# A nanobody against D,D-heptose 1,7-bisphosphate phosphatase

The target, bacterial D,D-heptose 1,7-bisphosphate phosphatase: MLHELVKAVFLDKDGTLIRDEPYNVDPAKVVFEDDVFEGLRTLQGDGYRLVIISNQPGLAMGLFSQTELDALVHYFEDRFAENGIMLAGFYYCPHLPAAQDIACECRKPEPGMLLRAARELHIDLSKSWMIGDILNDVEAGNRAGCRTVLIDNGNETEWETGPYREPHYTTRYFLDATDYITAQTISSDDTTQLP

The starting nanobody, numbered sequentially: QVQLVESGGGLVQPGGSLRLSCAASGFTFSDADMYWVRQAPGKGPEWLSHMWAIGGSTKYTDSVKGRFTISRDNAKNTLYLQMNSLKPDDTAVYYCVAGRDYKNLNLYWGQGTQVTVSS

Co-folded model of the target and the binder:
Amino acid sequence: MLHELVKAVFLDKDGTLIRDEPYNVDPAKVVFEDDVFEGLRTLQGDGYRLVIISNQPGLAMGLFSQTELDALVHYFEDRFAENGIMLAGFYYCPHLPAAQDIACECRKPEPGMLLRAARELHIDLSKSWMIGDILNDVEAGNRAGCRTVLIDNGNETEWETGPYREPHYTTRYFLDATDYITAQTISSDDTTQLP
Amino acid sequence: QVQLVESGGGLVQPGGSLRLSCAASGFTFSDADMYWVRQAPGKGPEWLSHMWAIGGSTKYTDSVKGRFTISRDNAKNTLYLQMNSLKPDDTAVYYCVAGRDYKNLNLYWGQGTQVTVSS
Repeated sequence: MLHELVKAVFLDKDGTLIRDEPYNVDPAKVVFEDDVFEGLRTLQGDGYRLVIISNQPGLAMGLFSQTELDALVHYFEDRFAENGIMLAGFYYCPHLPAAQDIACECRKPEPGMLLRAARELHIDLSKSWMIGDILNDVEAGNRAGCRTVLIDNGNETEWETGPYREPHYTTRYFLDATDYITAQTISSDDTTQLP
Repeated sequence: QVQLVESGGGLVQPGGSLRLSCAASGFTFSDADMYWVRQAPGKGPEWLSHMWAIGGSTKYTDSVKGRFTISRDNAKNTLYLQMNSLKPDDTAVYYCVAGRDYKNLNLYWGQGTQVTVSS
């Protein structure tokens, strides 16, 4: 039995794809960052599956309902489709940071959502990337075995160092991130064409 | 160093009232989103109420809506929880929680204050 693995780009949502709005599930407040859809089309055209990976602790805090979050997920799927993009998955973690409770395995910087997506969508993590705007996104991606891009937009304020907290590339703009990723694909994915 | 110190707990009869206070220090109180969380023995934490720093908006879980009121005094760096119509099921340790960094979601917890509702 032959099982073909695919490559993916894992994407943080808030501060990466859309402008930050704390704990927002209202589609009317969603503002996509400049050039996001252009960059996503480029990644899809280069053979990447596109998967959203998002921490959503507002669910545990009661700041919004499961129904409201589900509606937001469908809104993203629709907006992607309208822009010629198939969203391969939307994974979220509803848990809070571990303070006095048992830590979950899914909340970034844990890699659990990326690992789950890889199992469910048959993703080769070693050929995949994580893009996010804080070092917890970078750590989740690196720990999962991906390469990583940091969008340095000012949202990372702590800058804690660690073995998994170094991005492979840092830029301020989403389109620079997708250009970097596609440039790395061409140099590493050299195959001989057969008739 | 962030400190949150709750006070005002105690023993009260069913139908009674209590007002909890949370004195905050070590951070800019007016910039923090604030929460009240309770934990009864053998149960997980229940997030009762929160108050946003910006705009002062509030939200309550259904179990306390209409009975509990969250408020803050930024001049005194103090968060309050007015608890009315108390029931035995309200017996728990009550914690003040501050959220200072939205994107990293750094939460700071007080030591808690015991509220016991019994006849």

Nothing here is measured; every structure and outcome is a prediction.

## The CDR3 loop and its neighbors

We begin with Tyr35→Phe in CDR1, plus Tyr102→Ile and Leu105→Ile in CDR3. On the target, Tyr35 rests against Met61; Tyr102 against Asp20, Pro22 and Tyr23; and Leu105 against Pro57, Met61, Pro97 and Arg107. Relative to the start, these substitutions greatly weaken the predicted association. No reliable pose emerges. Branched isoleucines may fit these surfaces poorly, but we cannot separate the three changes.

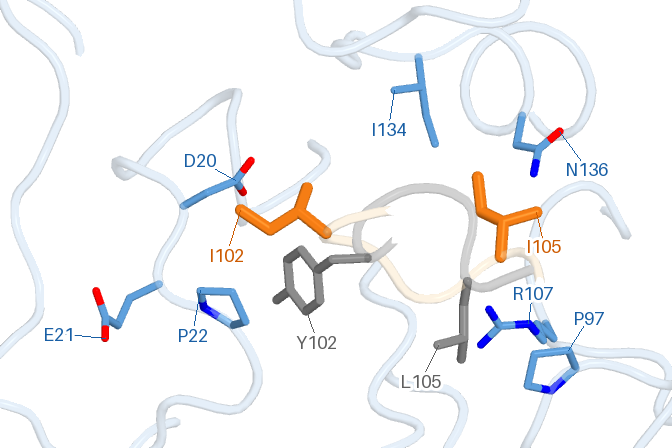
Leu105→Ile and Tyr102→Ile near target Asp20, Pro22, Pro97 and Arg107, with old side chains gray, new ones orange and target residues blue. Here and below, any dashes link polar atoms that lie close in one sampled model; some don't hold up in repeat predictions, and the text doesn't count them.

Now take Lys103→Trp with Asn106→Lys. Lys103 forms salt bridges with target Asp12, Asp20 and Asp133, hydrogen-bonds to the Asp14 backbone and touches Ile134. Asn106 hydrogen-bonds to target Glu158. Predicted binding is much weaker, with no settled pose. Tryptophan cannot balance those clustered negative charges, which is a likely cause.

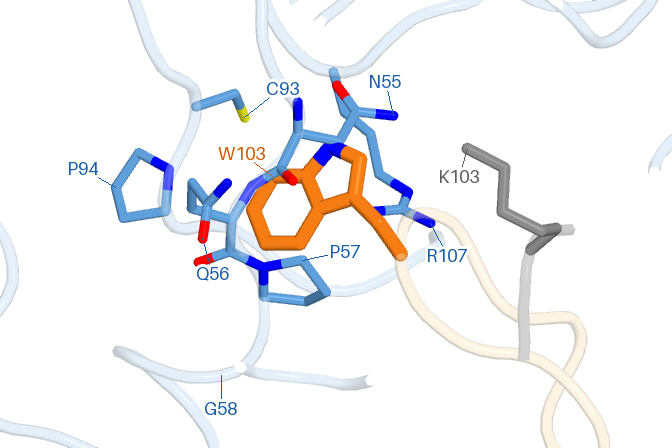
Lys103→Trp, overlaid on the earlier pose, near target Asn55, Pro57 and Arg107.

Next come Asp101→Tyr and Leu107→Val. Asp101 hydrogen-bonds to target Thr157 but sits near the like charge of Glu158. Leu107 only grazes target Met61, Leu96 and Pro97. The predicted call is far worse. Without a trustworthy pose, either substitution could be responsible.

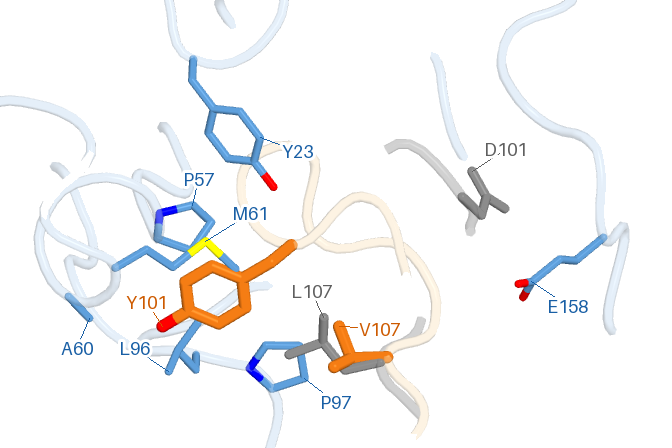
Asp101→Tyr and Leu107→Val, overlaid on the earlier pose, near target Met61, Leu96, Pro97 and Glu158.

What about Leu107→Met alone, at that same grazing contact? In predicted binding, it is a step backward from the running best, still our starting sequence. The pose is again uncertain. Such light contacts don't explain the loss; perhaps leucine helps shape the loop.

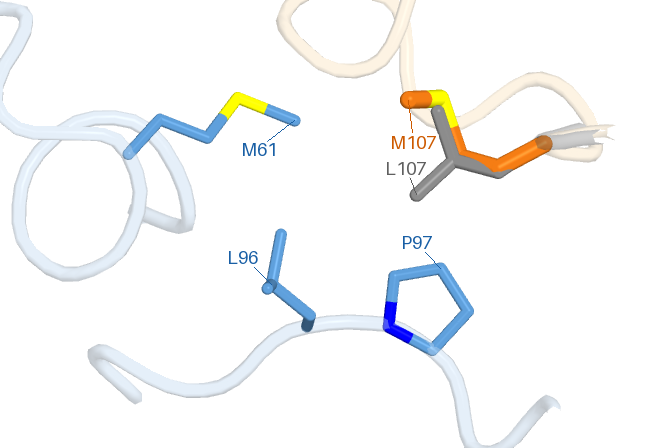
Leu107→Met, overlaid on the earlier pose, near target Met61, Leu96 and Pro97.

Consider Asp101→Asn, Lys103→Arg and Asn104→Tyr. On the target, the old residues meet Thr157, the aspartate cluster and Glu158, respectively. With these substitutions, the binder is predicted to bind more avidly, and this design becomes the running best.

Asn101 hydrogen-bonds to target Thr157 and Glu158, while Arg103 keeps the lysine's contacts. Tyr104 lies against target Ile134, Asn136, Glu156 and Glu158. It hydrogen-bonds to Glu156, Arg165 and the Leu135 backbone, and through its own backbone to target Arg107. The binder's Asn106 loses its bond to Glu158. Relieved repulsion and the tyrosine's wider reach plausibly help, though neither is tested alone.

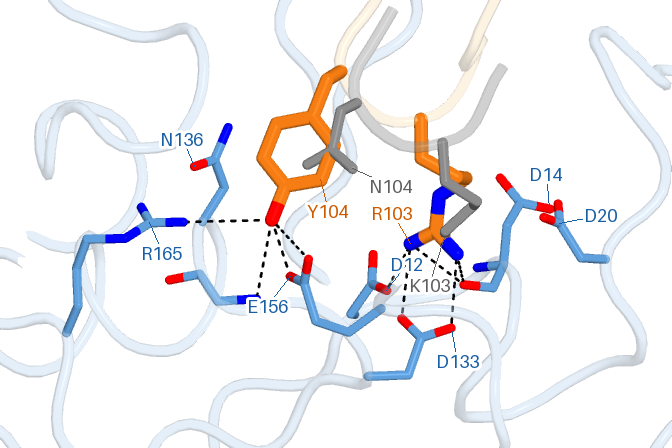
Lys103→Arg and Asn104→Tyr among target Asp12, Asp20, Asp133, Glu156 and Arg165.

From there we try Tyr35→Ile, Lys59→Tyr and Leu105→Asp. Tyr35 now hydrogen-bonds to target Tyr23 besides touching Met61. Lys59, in CDR2, bonds to the target's Leu63 backbone, and Leu105 sits against its Pro57 and Pro97. Relative to the running best, the modelled association weakens sharply, leaving no dependable pose. Putting a charge against two nonpolar prolines is one possible cost.

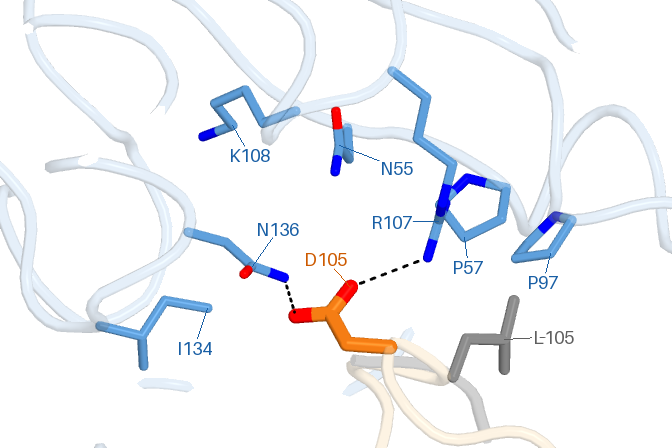
Leu105→Asp near target Pro57, Pro97 and Arg107.

## The acidic cluster and its surroundings

Arg103→Glu reverses the charge facing target Asp12, Asp20 and Asp133. Binding after this substitution is computed to be much weaker. We get no credible pose, presumably because repulsion replaces the salt bridges. This single change supports the idea that the site wants a positive charge.

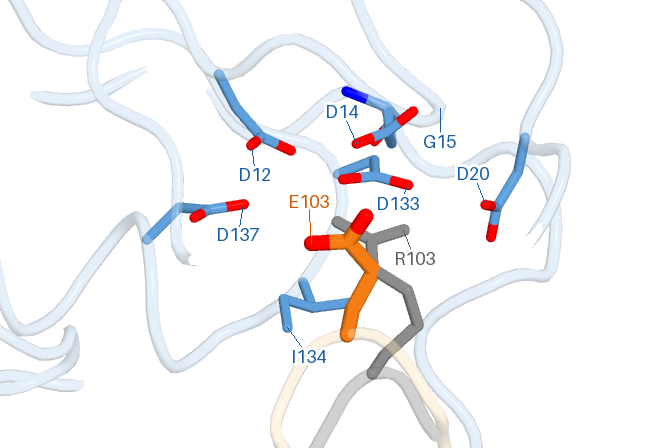
Arg103→Glu among target Asp12, Asp14, Asp20 and Asp133.

On either side, we have Asn101→His and Tyr104→Ser. Asn101 bonds to target Thr157 and Glu158, and Tyr104 stretches from target Ile134 to Arg165. The prediction comes out far worse, with the pose unresolved. Serine is probably too short to cover the tyrosine's surface, although the histidine may also cost something.

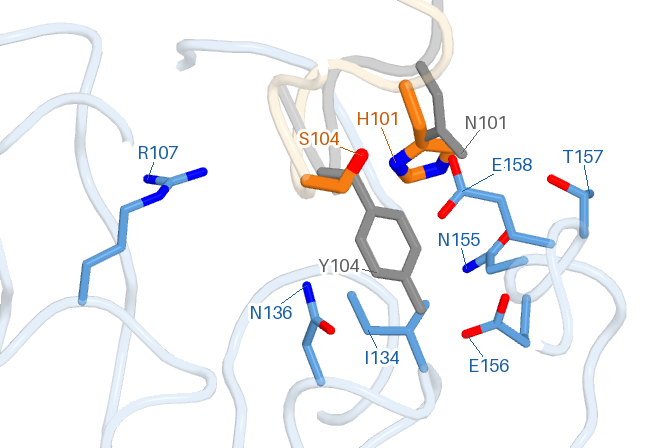
Tyr104→Ser and Asn101→His near target Ile134, Asn136, Glu156, Thr157 and Glu158.

Another design combines Tyr102→Ala, Arg103→Phe and Leu107→Pro. Tyr102 hydrogen-bonds to target Asp20 and contacts Pro22 and Tyr23. Arg103 holds the aspartates, and Leu107 now touches target Gln100. In predicted binding, this is a long step backward from the running best. No convincing pose appears. Lost packing, lost charge and a loop constrained by proline could each contribute.

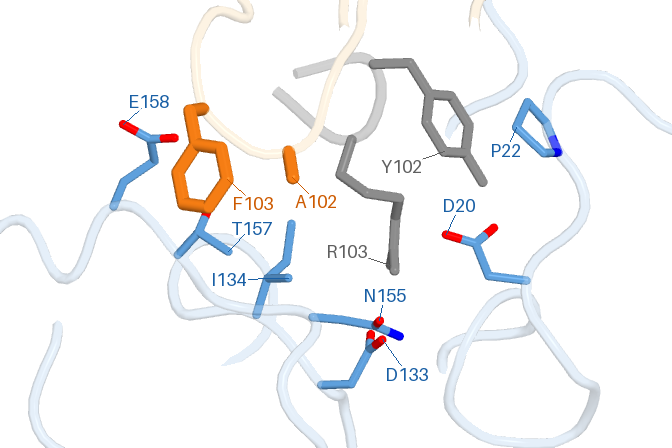
Arg103→Phe and Tyr102→Ala, overlaid on the earlier pose, near target Asp20, Pro22 and Asp133.

## The surface around Tyr23 and Met61

Let's turn to Tyr35→Asn and, in CDR2, Trp52→Phe. Tyr35 engages target Tyr23 and Met61, while Trp52 lies against target Pro22 and Tyr23. With this pair, the binder may well bind more avidly, by prediction, so both substitutions carry forward.

Asn35 merely brushes Met61, Phe52 keeps only Tyr23, and framework Trp47 gains contact with target Leu96. The contacts don't readily explain the gain. Smaller side chains may let the nanobody seat more comfortably.

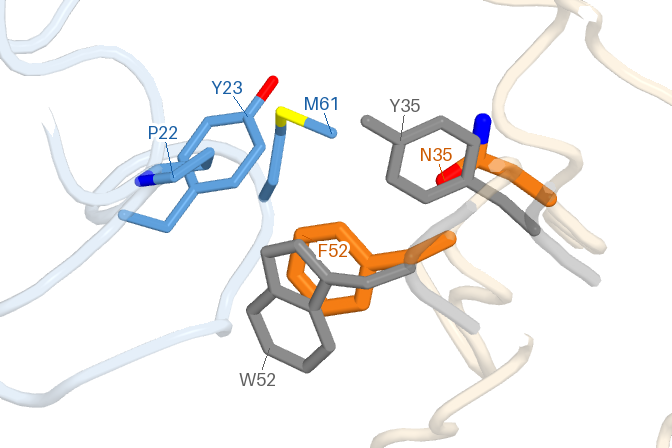
Trp52→Phe and Tyr35→Asn beside target Pro22, Tyr23 and Met61.

## The flanks of CDR3

Asn106→His changes a residue that now scarcely reaches target Glu158. Relative to the running best, it strengthens the predicted association, and we keep it. His106 both hydrogen-bonds to Glu158 and presses against it. The larger ring likely bridges a gap that asparagine leaves open.

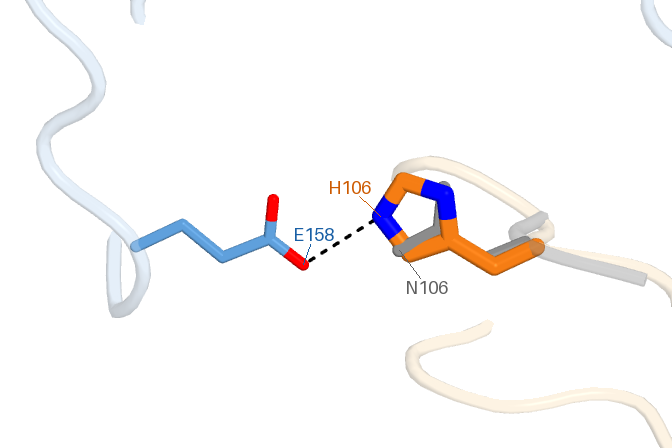
Asn106→His beside target Glu158.

The binder's Arg100 has no lasting contact with the target, and here we try Arg100→Leu. Expected binding afterward is about the same. Leucine finds no steady partner either, which probably explains the indifference. Arginine stays.

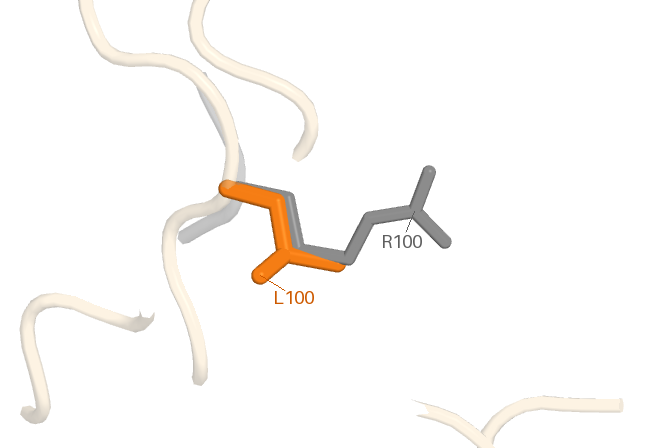
Arg100→Leu, with no target residue close enough to draw.

## The patch around Leu96

In the running best, Leu107 rests on target Leu96. For Leu107→Phe, the predicted call is far worse. The ring contacts target Met61 and Pro97 instead, and the binder's Trp109 picks up target Ala99. Meanwhile, Tyr104 loses its backbone hydrogen bond to target Arg107. Notice that new contacts need not mean a better design: a differently shaped side chain here may disturb the rest of the loop.

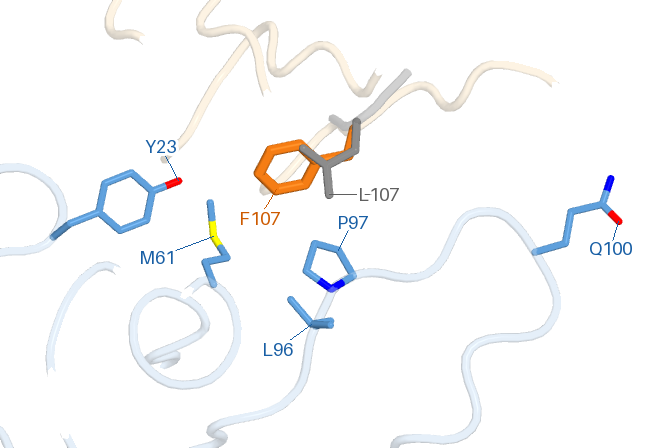
Leu107→Phe near target Met61, Leu96, Pro97 and Gln100.

Now pair Phe52→Trp with Leu107→Asp, changing the residues that touch target Tyr23 and Leu96. In modelled binding, this falls well behind the running best and yields no firm pose. Aspartate is probably a poor partner for nonpolar Leu96, and restoring tryptophan may add to the loss.

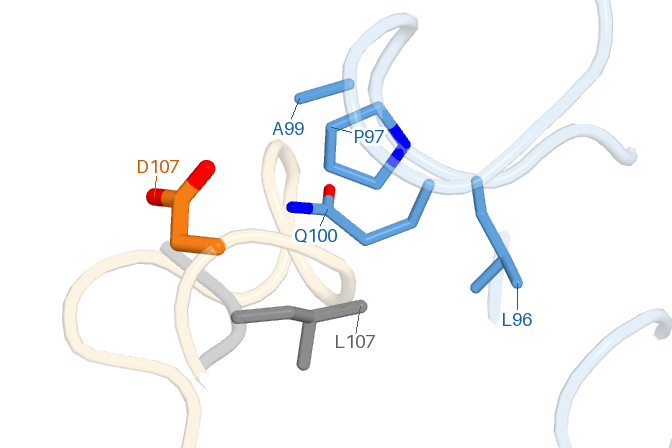
Leu107→Asp, overlaid on the earlier pose, near target Leu96, Pro97 and Gln100.

Then there are Asn35→Ser, Phe52→His and Leu107→Val. On the target, the old residues skim Met61, contact Tyr23 and rest on Leu96, respectively. With these, the binder is expected to bind far less avidly, and its pose is unclear. We cannot assign blame, but every design that replaces Leu107 fares worse, suggesting that leucine's particular shape matters.

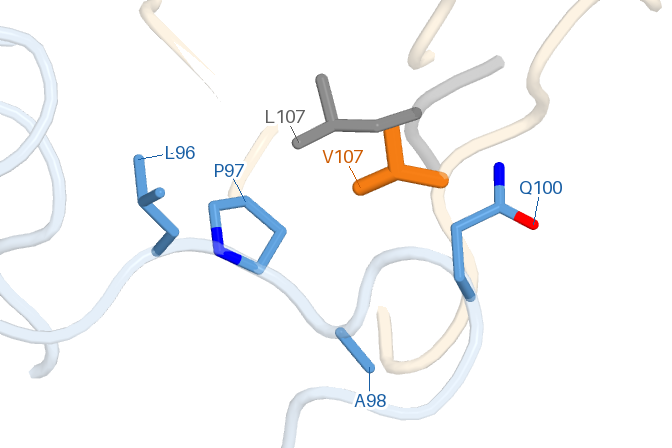
Leu107→Val near target Leu96, Pro97 and Gln100.

## The whole interface

The best design carries Tyr35→Asn, Trp52→Phe, Asp101→Asn, Lys103→Arg, Asn104→Tyr and Asn106→His. It is predicted to bind far better than the start, with a confidently modelled interface.

Its sequence: QVQLVESGGGLVQPGGSLRLSCAASGFTFSDADMNWVRQAPGKGPEWLSHMFAIGGSTKYTDSVKGRFTISRDNAKNTLYLQMNSLKPDDTAVYYCVAGRNYRYLHLYWGQGTQVTVSS

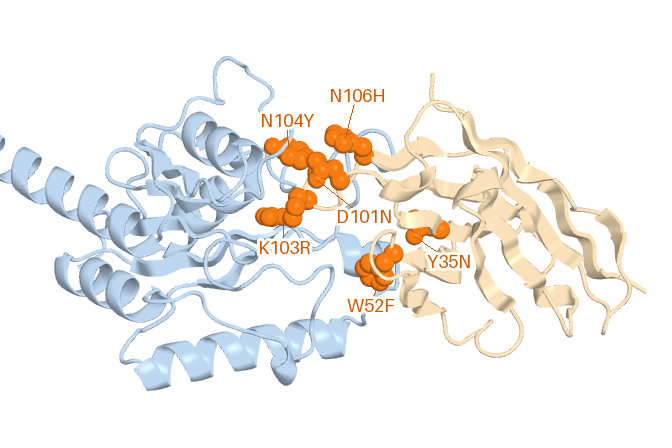
The whole complex, target pale blue and binder pale orange, with side chains that differ from the start as orange spheres.

So what does this target want? The predictions favor a positive side chain at binder position 103, facing target Asp12, Asp20 and Asp133. They favor tyrosines on both sides: Tyr102 against target Asp20, Pro22 and Tyr23, and Tyr104 reaching from Ile134 to Arg165. Near target Glu158, they favor hydrogen-bond donors, Asn101 and His106, with histidine's benefit shown on its own.

Nonpolar contacts complete the picture: Leu105 on target Pro57 and Pro97, Leu107 on Leu96, and framework Trp47 on Met61 and Leu96. Phe52 meets target Tyr23 and is favored together with the smaller Asn35, while His50 and Lys59 hold target Leu63. Binder position 100 tolerates either arginine or leucine.

The predictions argue most directly against an acid at 103 and against replacing Leu107, even with methionine or phenylalanine. With less certainty, since the substitutions come in groups, they also discourage aromatics at 103, shrinking Tyr102 or Tyr104, and putting a charge at 105.